A binder for this site on UDP-glucose dehydrogenase from Bacteroidota has to cover two kinds of surface at once. Helices and strands present leucine, isoleucine and aromatic side chains that favor burial, while neighboring loops present hydroxyls, carboxylates and backbone groups that need polar partners when water is displaced.

The target sequence is: MNKDKIAVIGLGYVGLPLARLFATKFNVVGFDINQSRIEALSNGIDATLEVEEEVLKSVLKTSQNDENGLICSSNLDDIKDCNYYIITVPTPIDKNNRPDLTPLYKSSETVAKVLKKGDIVIYESTVYPPV

The starting nanobody is: EVQLVESGGGLVQAGGSLRLFCAASGFTIGDYLTAWLRQAPGKRREWVALILRIGLTAYADSVKDRFTISRDNAKNTVSLQMNSLKPEDTAIYFCARLENNGGRLWGQGTQVTVSS

Co-folded model of the target and the binder:
Amino acid sequence: MNKDKIAVIGLGYVGLPLARLFATKFNVVGFDINQSRIEALSNGIDATLEVEEEVLKSVLKTSQNDENGLICSSNLDDIKDCNYYIITVPTPIDKNNRPDLTPLYKSSETVAKVLKKGDIVIYESTVYPPV
Amino acid sequence: EVQLVESGGGLVQAGGSLRLFCAASGFTIGDYLTAWLRQAPGKRREWVALILRIGLTAYADSVKDRFTISRDNAKNTVSLQMNSLKPEDTAIYFCARLENNGGRLWGQGTQVTVSS
């Protein structure tokens, strides 16, 4: 259905470019727990330099509505009405070459608080096998 | 020996079509999020299309409805079908494997030139 609302969980090096591209066609909420990141992104500033300011501003919305575009938020209430949740948080490697799955588990717990029957969770984070 | 190799670029007249290919070596392309980016002369590299591991796709507005990204897991490739080409599509096209920590595996790029 073209009325789908998408949450992108984690606005890092993958999440932000993904959220920006999806926002050209969908109603997207970019969710991140980092409040200062959310404030910068809402003003068009991407400290990771993955998305240029002009490009990011071209998809940013000033208010929640049903139109296509991107709202960046650290508030769970802003993603509770989404029906797709795309998890893009990092899976860093610890000093023993083992994946640190803590961001993945925490983001899954966060999404679990708002999931409804019929919602779809998509994991786009890379997970390596144990060494 | 982990690498991406782009191919299929060339010179084409406006209104024409090209298909670009991105072949992965040393890893399974379907395990990663893959994107096409392009860089026109004097411009920064821009995002063109991406494909999720589950197969969902997204496109920049400038190429929407003209370009199609797809993945062939059996051949370990991602491709970009480019239709209704315009002179402003002239660029070096890069395939990238995306990593959530900010790492990128890039190919060497393939030149697409669209004549008016």

Residues are numbered sequentially along each chain, not by an antibody scheme. All structures and outcomes here come from computation, and no affinity has been measured.

## Step 1: L50I

Binder L50, in CDR2, rests against target L18 and L21. With L50I, the nanobody is predicted to bind more tightly, and the replacement is kept. Isoleucine touches the same two leucines, so the contacts do not explain the gain, although its branching may fit the helix better.

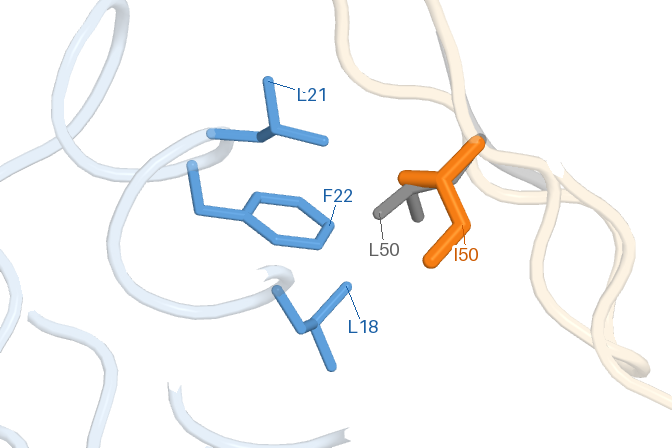
L50I beside target L18, L21 and F22, with the old side chain gray, the new one orange and the target blue. Here and below, any dashes link polar atoms that lie close in one sampled model; the text goes by what most predictions agree on, which may be fewer bonds.

## Step 2: N100T

In CDR3, N100 hydrogen-bonds to target T88 and T126 and touches V89, P90 and S125. N100T is predicted to stabilize the complex greatly and is carried forward. Threonine contacts target V14, T88 and S125 and hydrogen-bonds to V89 and T126, while binder E99 and N101 gain contacts with target T126 and T91. A compact side chain with both a methyl and a hydroxyl probably suits this partly polar pocket.

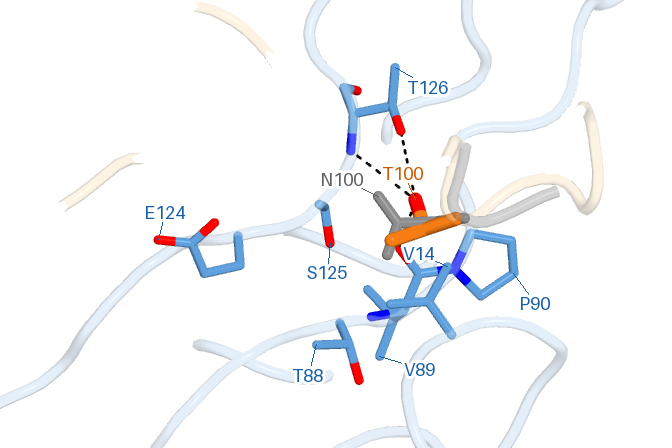
N100T among target V14, T88, V89, S125 and T126.

## Step 3: E99Q

Binder E99 lies against target T126 and Y128, hydrogen-bonding to the latter. E99Q gives a poorer predicted binder and is set aside. Glutamine retains only T126, and binder R104 loses its packing against target Y13. The neutral amide may be a weaker partner for the tyrosine in this setting.

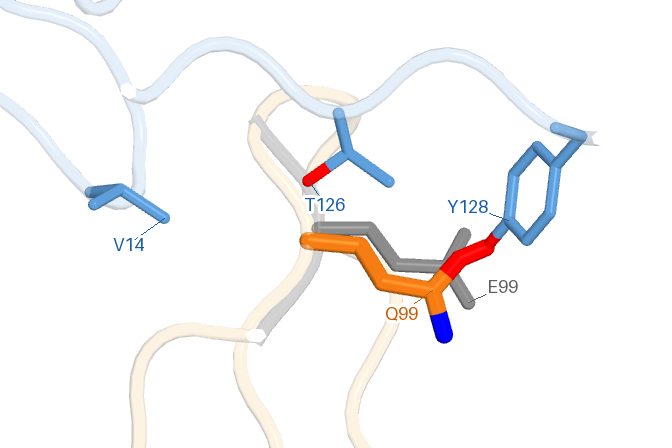
E99Q near target V14, T126 and Y128.

## Step 4: R53H, A58Y and G102L

Binder R53 hydrogen-bonds to the backbone of target Y123 and forms a salt bridge with E124. Binder A58 touches target L21 and F22, and G102 grazes Y13. Together, R53H, A58Y and G102L are predicted to destabilize the complex severely. The variant cannot be placed reliably; lost charge or added bulk could be responsible.

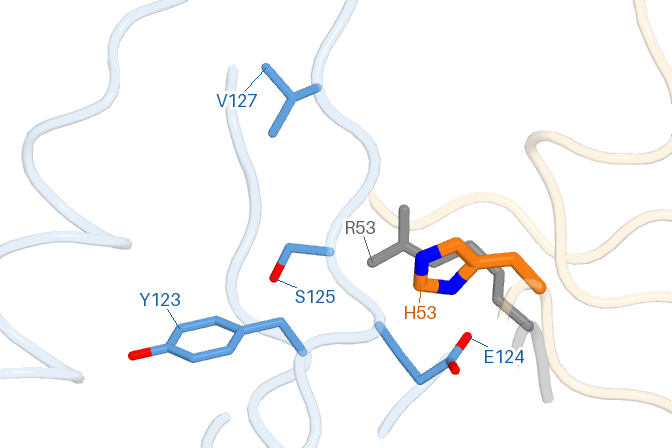
R53H beside target Y123, E124 and S125.

## Step 5: R53Y and T100H

R53Y replaces the binder's salt-bridge partner for target E124, and T100H the threonine lying against target V14, T88 and S125. Predicted binding is far weaker, and no dependable model of the complex emerges. Either ring might disrupt a closely fitted polar site.

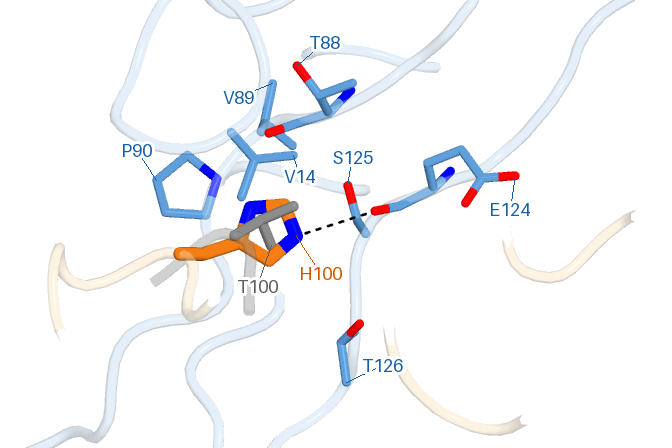
T100H among target V14, T88, S125 and T126.

## Step 6: Y32L

In CDR1, Y32 contacts target T126. The Y32L variant is predicted to bind more weakly than the best design so far. Leucine still reaches T126, and binder L56 gains target F22, so the contacts leave the decline unexplained.

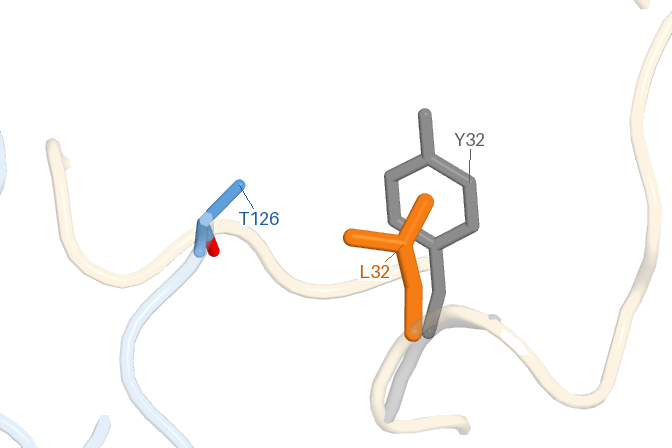
Y32L next to target T126.

## Step 7: L52N, R53Y and I54W

Binder L52 touches target L18, F22 and E124, R53 pairs with E124, and I54 lies against I122. Combining L52N, R53Y and I54W produces a much poorer predicted binder, whose position on the target is uncertain. Plausible causes include an amide in a hydrophobic patch, the missing positive charge and crowding by tryptophan.

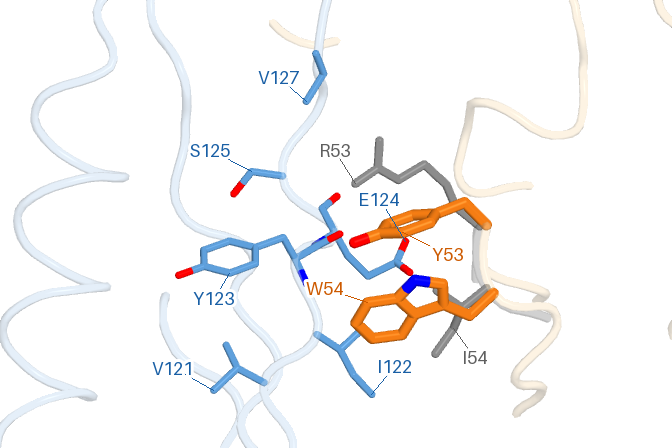
R53Y and I54W near target I122, Y123 and E124, with the variant laid onto the earlier design's pose.

## Step 8: L33Y, L52M and I54V

Binder L33 touches target E124, while L52 and I54 cover L18, F22 and I122. The set L33Y, L52M and I54V is predicted to destabilize the complex markedly. Tyrosine adds target V14 and a hydrogen bond to the E124 backbone, and methionine reaches I86, but binder R53 loses its salt bridge. The larger side chains may disturb that pairing, though no replacement is isolated.

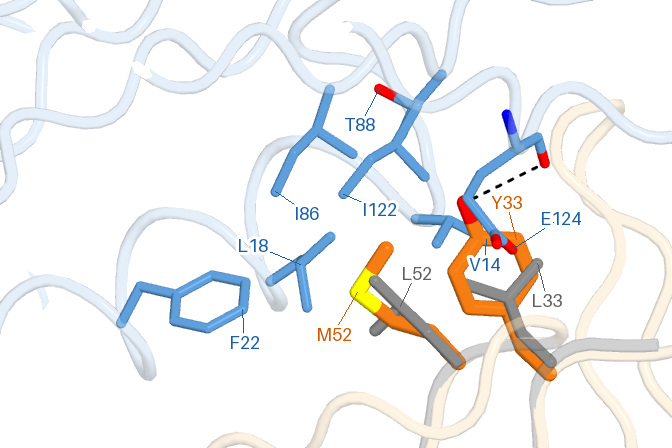
L52M and L33Y among target V14, L18, F22, I86 and E124.

## Step 9: R53Y and Y59I

R53Y again alters the residue bound to target Y123 and E124, now with Y59I at a position whose backbone hydrogen-bonds to target T24. The pair is predicted to bind much more weakly. I59 preserves its backbone bond, but Y53 merely rests against Y123 and E124, and binder I54, K64 and E99 lose hydrogen bonds. Loss of the arginine's polar network is the likelier cause.

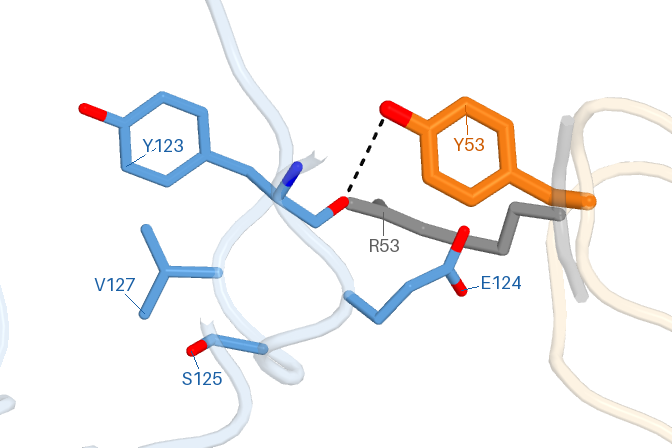
R53Y beside target Y123, E124 and S125.

## Step 10: L52V, T57Y and Y59T

In CDR2, L52 contacts target L18, F22 and E124, T57 skims F22, and Y59 bonds to T24 through its backbone. L52V, T57Y and Y59T together make a better predicted binder, which becomes the best design so far. V52 and T59 retain those contacts, and the Y57 backbone hydrogen-bonds to target K25. Binder I50 and L56 gain target F22, and I54 gains Y84 while losing a backbone bond to E124. The loop seems to settle more fully on the hydrophobic patch, an effect that belongs to the three jointly.

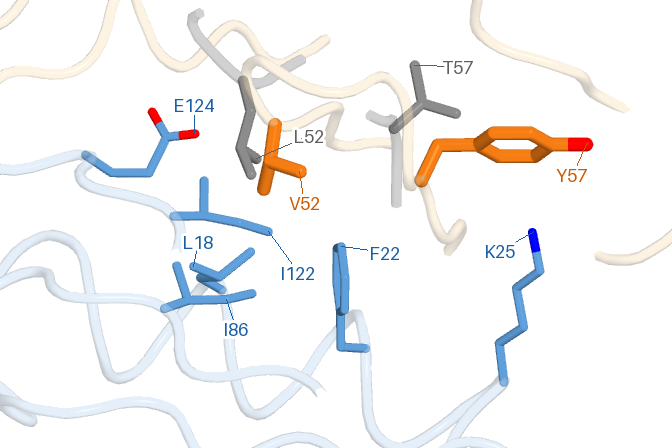
L52V and T57Y with target L18, F22, K25, I86, I122 and E124.

## Step 11: A58E

Binder A58 now sits against target F22 and K25. Predicted binding becomes far weaker with A58E. Glutamate forms a salt bridge with K25 and touches L21, F22 and F26, but binder I50 and V52 lose F22, and V52 also loses L18. A longer, charged side chain probably pushes CDR2 off the helix, costing more than the salt bridge returns.

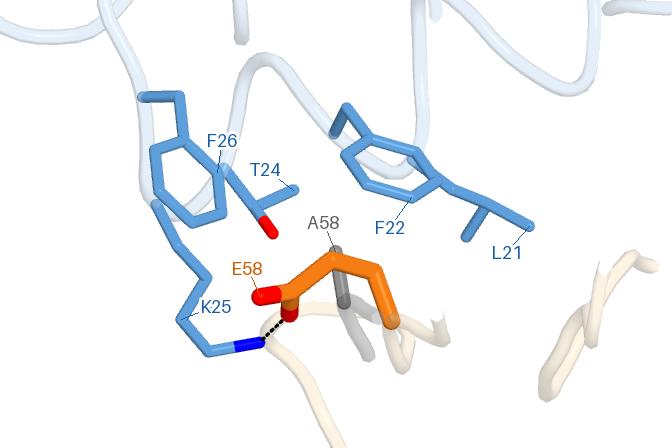
A58E among target L21, F22, K25 and F26.

## Step 12: Y57T and N101G

Binder Y57 bonds through its backbone to target K25, and N101 hydrogen-bonds to target T91. Y57T with N101G is predicted to destabilize the complex substantially. T57 keeps the backbone bond, but G101 has no lasting target contact, and binder R53 loses its salt bridge. Releasing T91 may loosen CDR3, although the missing tyrosine could also matter.

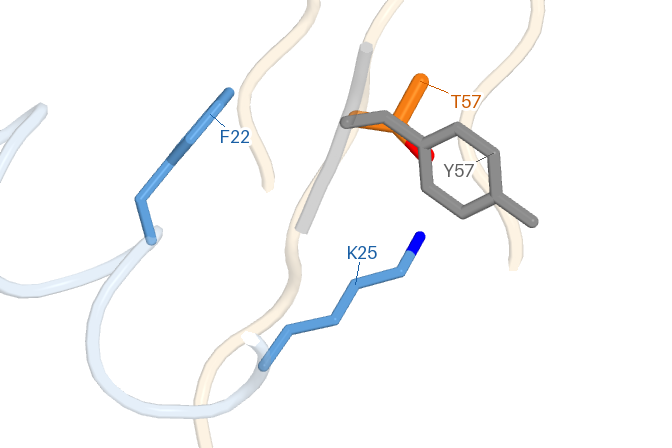
Y57T near target F22 and K25.

## Step 13: A58G and E99Q

Binder A58 touches target F22 and K25, while E99 contacts T126 and hydrogen-bonds to Y128. With A58G and E99Q, the nanobody is predicted to bind more tightly, and both are kept. Glycine only brushes the helix, and glutamine again retains just T126. Binder V52 trades target L18 for I86 and I122, while L33 takes up L18. Since E99Q alone was unfavorable earlier, room freed at position 58 is the likelier benefit, but A58G is not tested separately.

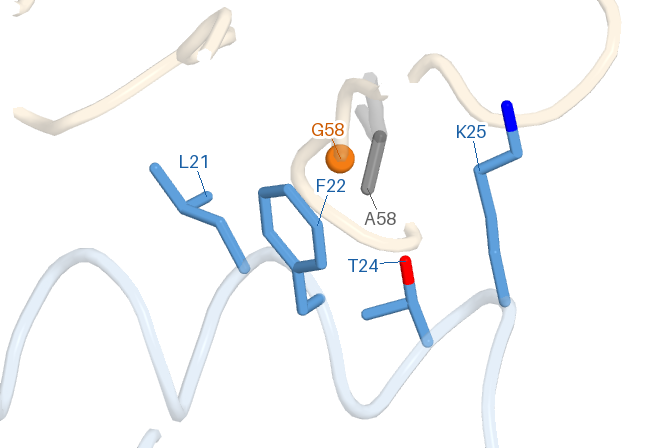
A58G beside target L21, F22, T24 and K25.

## Step 14: L98R

In CDR3, L98 rests against target V14. L98R yields a poorer predicted binder. Arginine hydrogen-bonds to the backbones of target T88, V89 and E124, but binder V52 loses I86 and I122, and W47 loses its bond to E50. The new bonds may not repay burying a charge and shifting the hydrophobic packing.

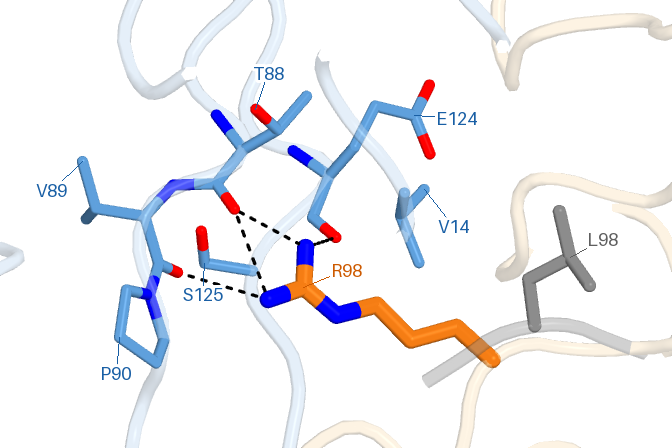
L98R among target V14, T88, V89 and E124.

## Step 15: R97E and T100S

Binder R97 has no persistent target contact, whereas T100 touches target V14, T88 and S125 and hydrogen-bonds to T91 and T126. R97E with T100S is predicted to weaken binding sharply, leaving no trustworthy model of the complex. Losing the methyl could loosen the pocket, or the charge reversal could reshape CDR3.

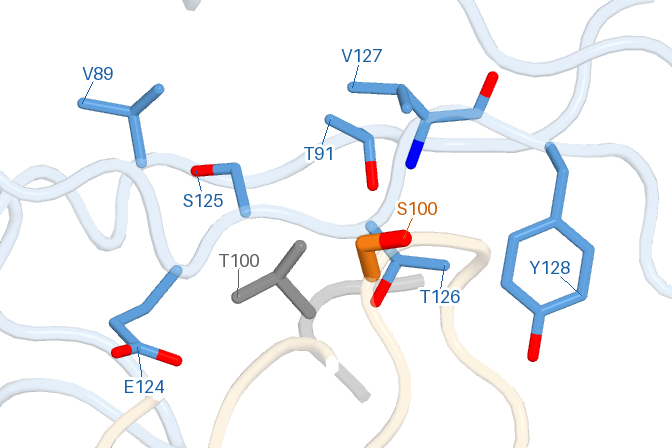
T100S near target T91, S125 and T126, with the variant laid onto the earlier design's pose.

## The resulting design

The best design overall comes from step 13 and carries L50I, L52V, T57Y, A58G, Y59T, E99Q and N100T. It is predicted to bind far more tightly than the starting nanobody, with a confidently modelled interface.

Its sequence is: EVQLVESGGGLVQAGGSLRLFCAASGFTIGDYLTAWLRQAPGKRREWVAIIVRIGLYGTADSVKDRFTISRDNAKNTVSLQMNSLKPEDTAIYFCARLQTNGGRLWGQGTQVTVSS

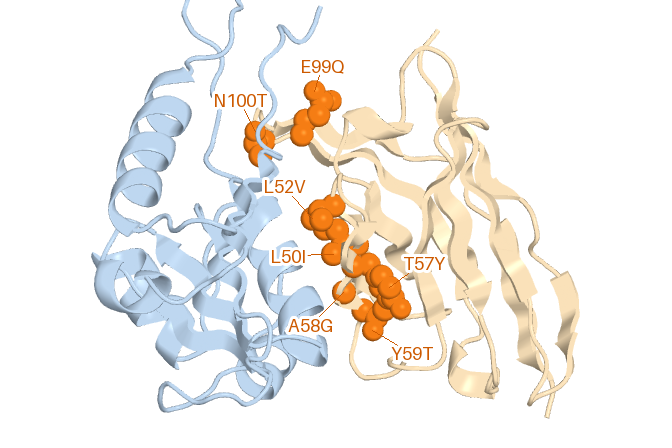
The final complex, with the target pale blue, the binder pale orange and side chains that differ from the start as orange spheres.

The predictions favor compact hydrophobic CDR2 side chains, I50, V52, I54 and L56, over target L18, L21, F22, Y84, I86 and I122, flanked by binder L33 and W47. They favor a very small residue at binder position 58, between Y57, which engages target K25, and T59, whose backbone bonds to L21 and T24.

On the polar side, they favor binder R53 against target Y123 and E124; every variant lacking it fares much worse, although each carries other replacements too. In CDR3, T100 gives the clearest single gain, among target V14, T88, T91 and T126, with binder L98 covering V14, N101 against T91 and R104 paired with target E50. The predictions argue against bulk or charge at binder position 58, arginine at 98 and leucine at 32, and against new polar contacts that come at the expense of hydrophobic packing.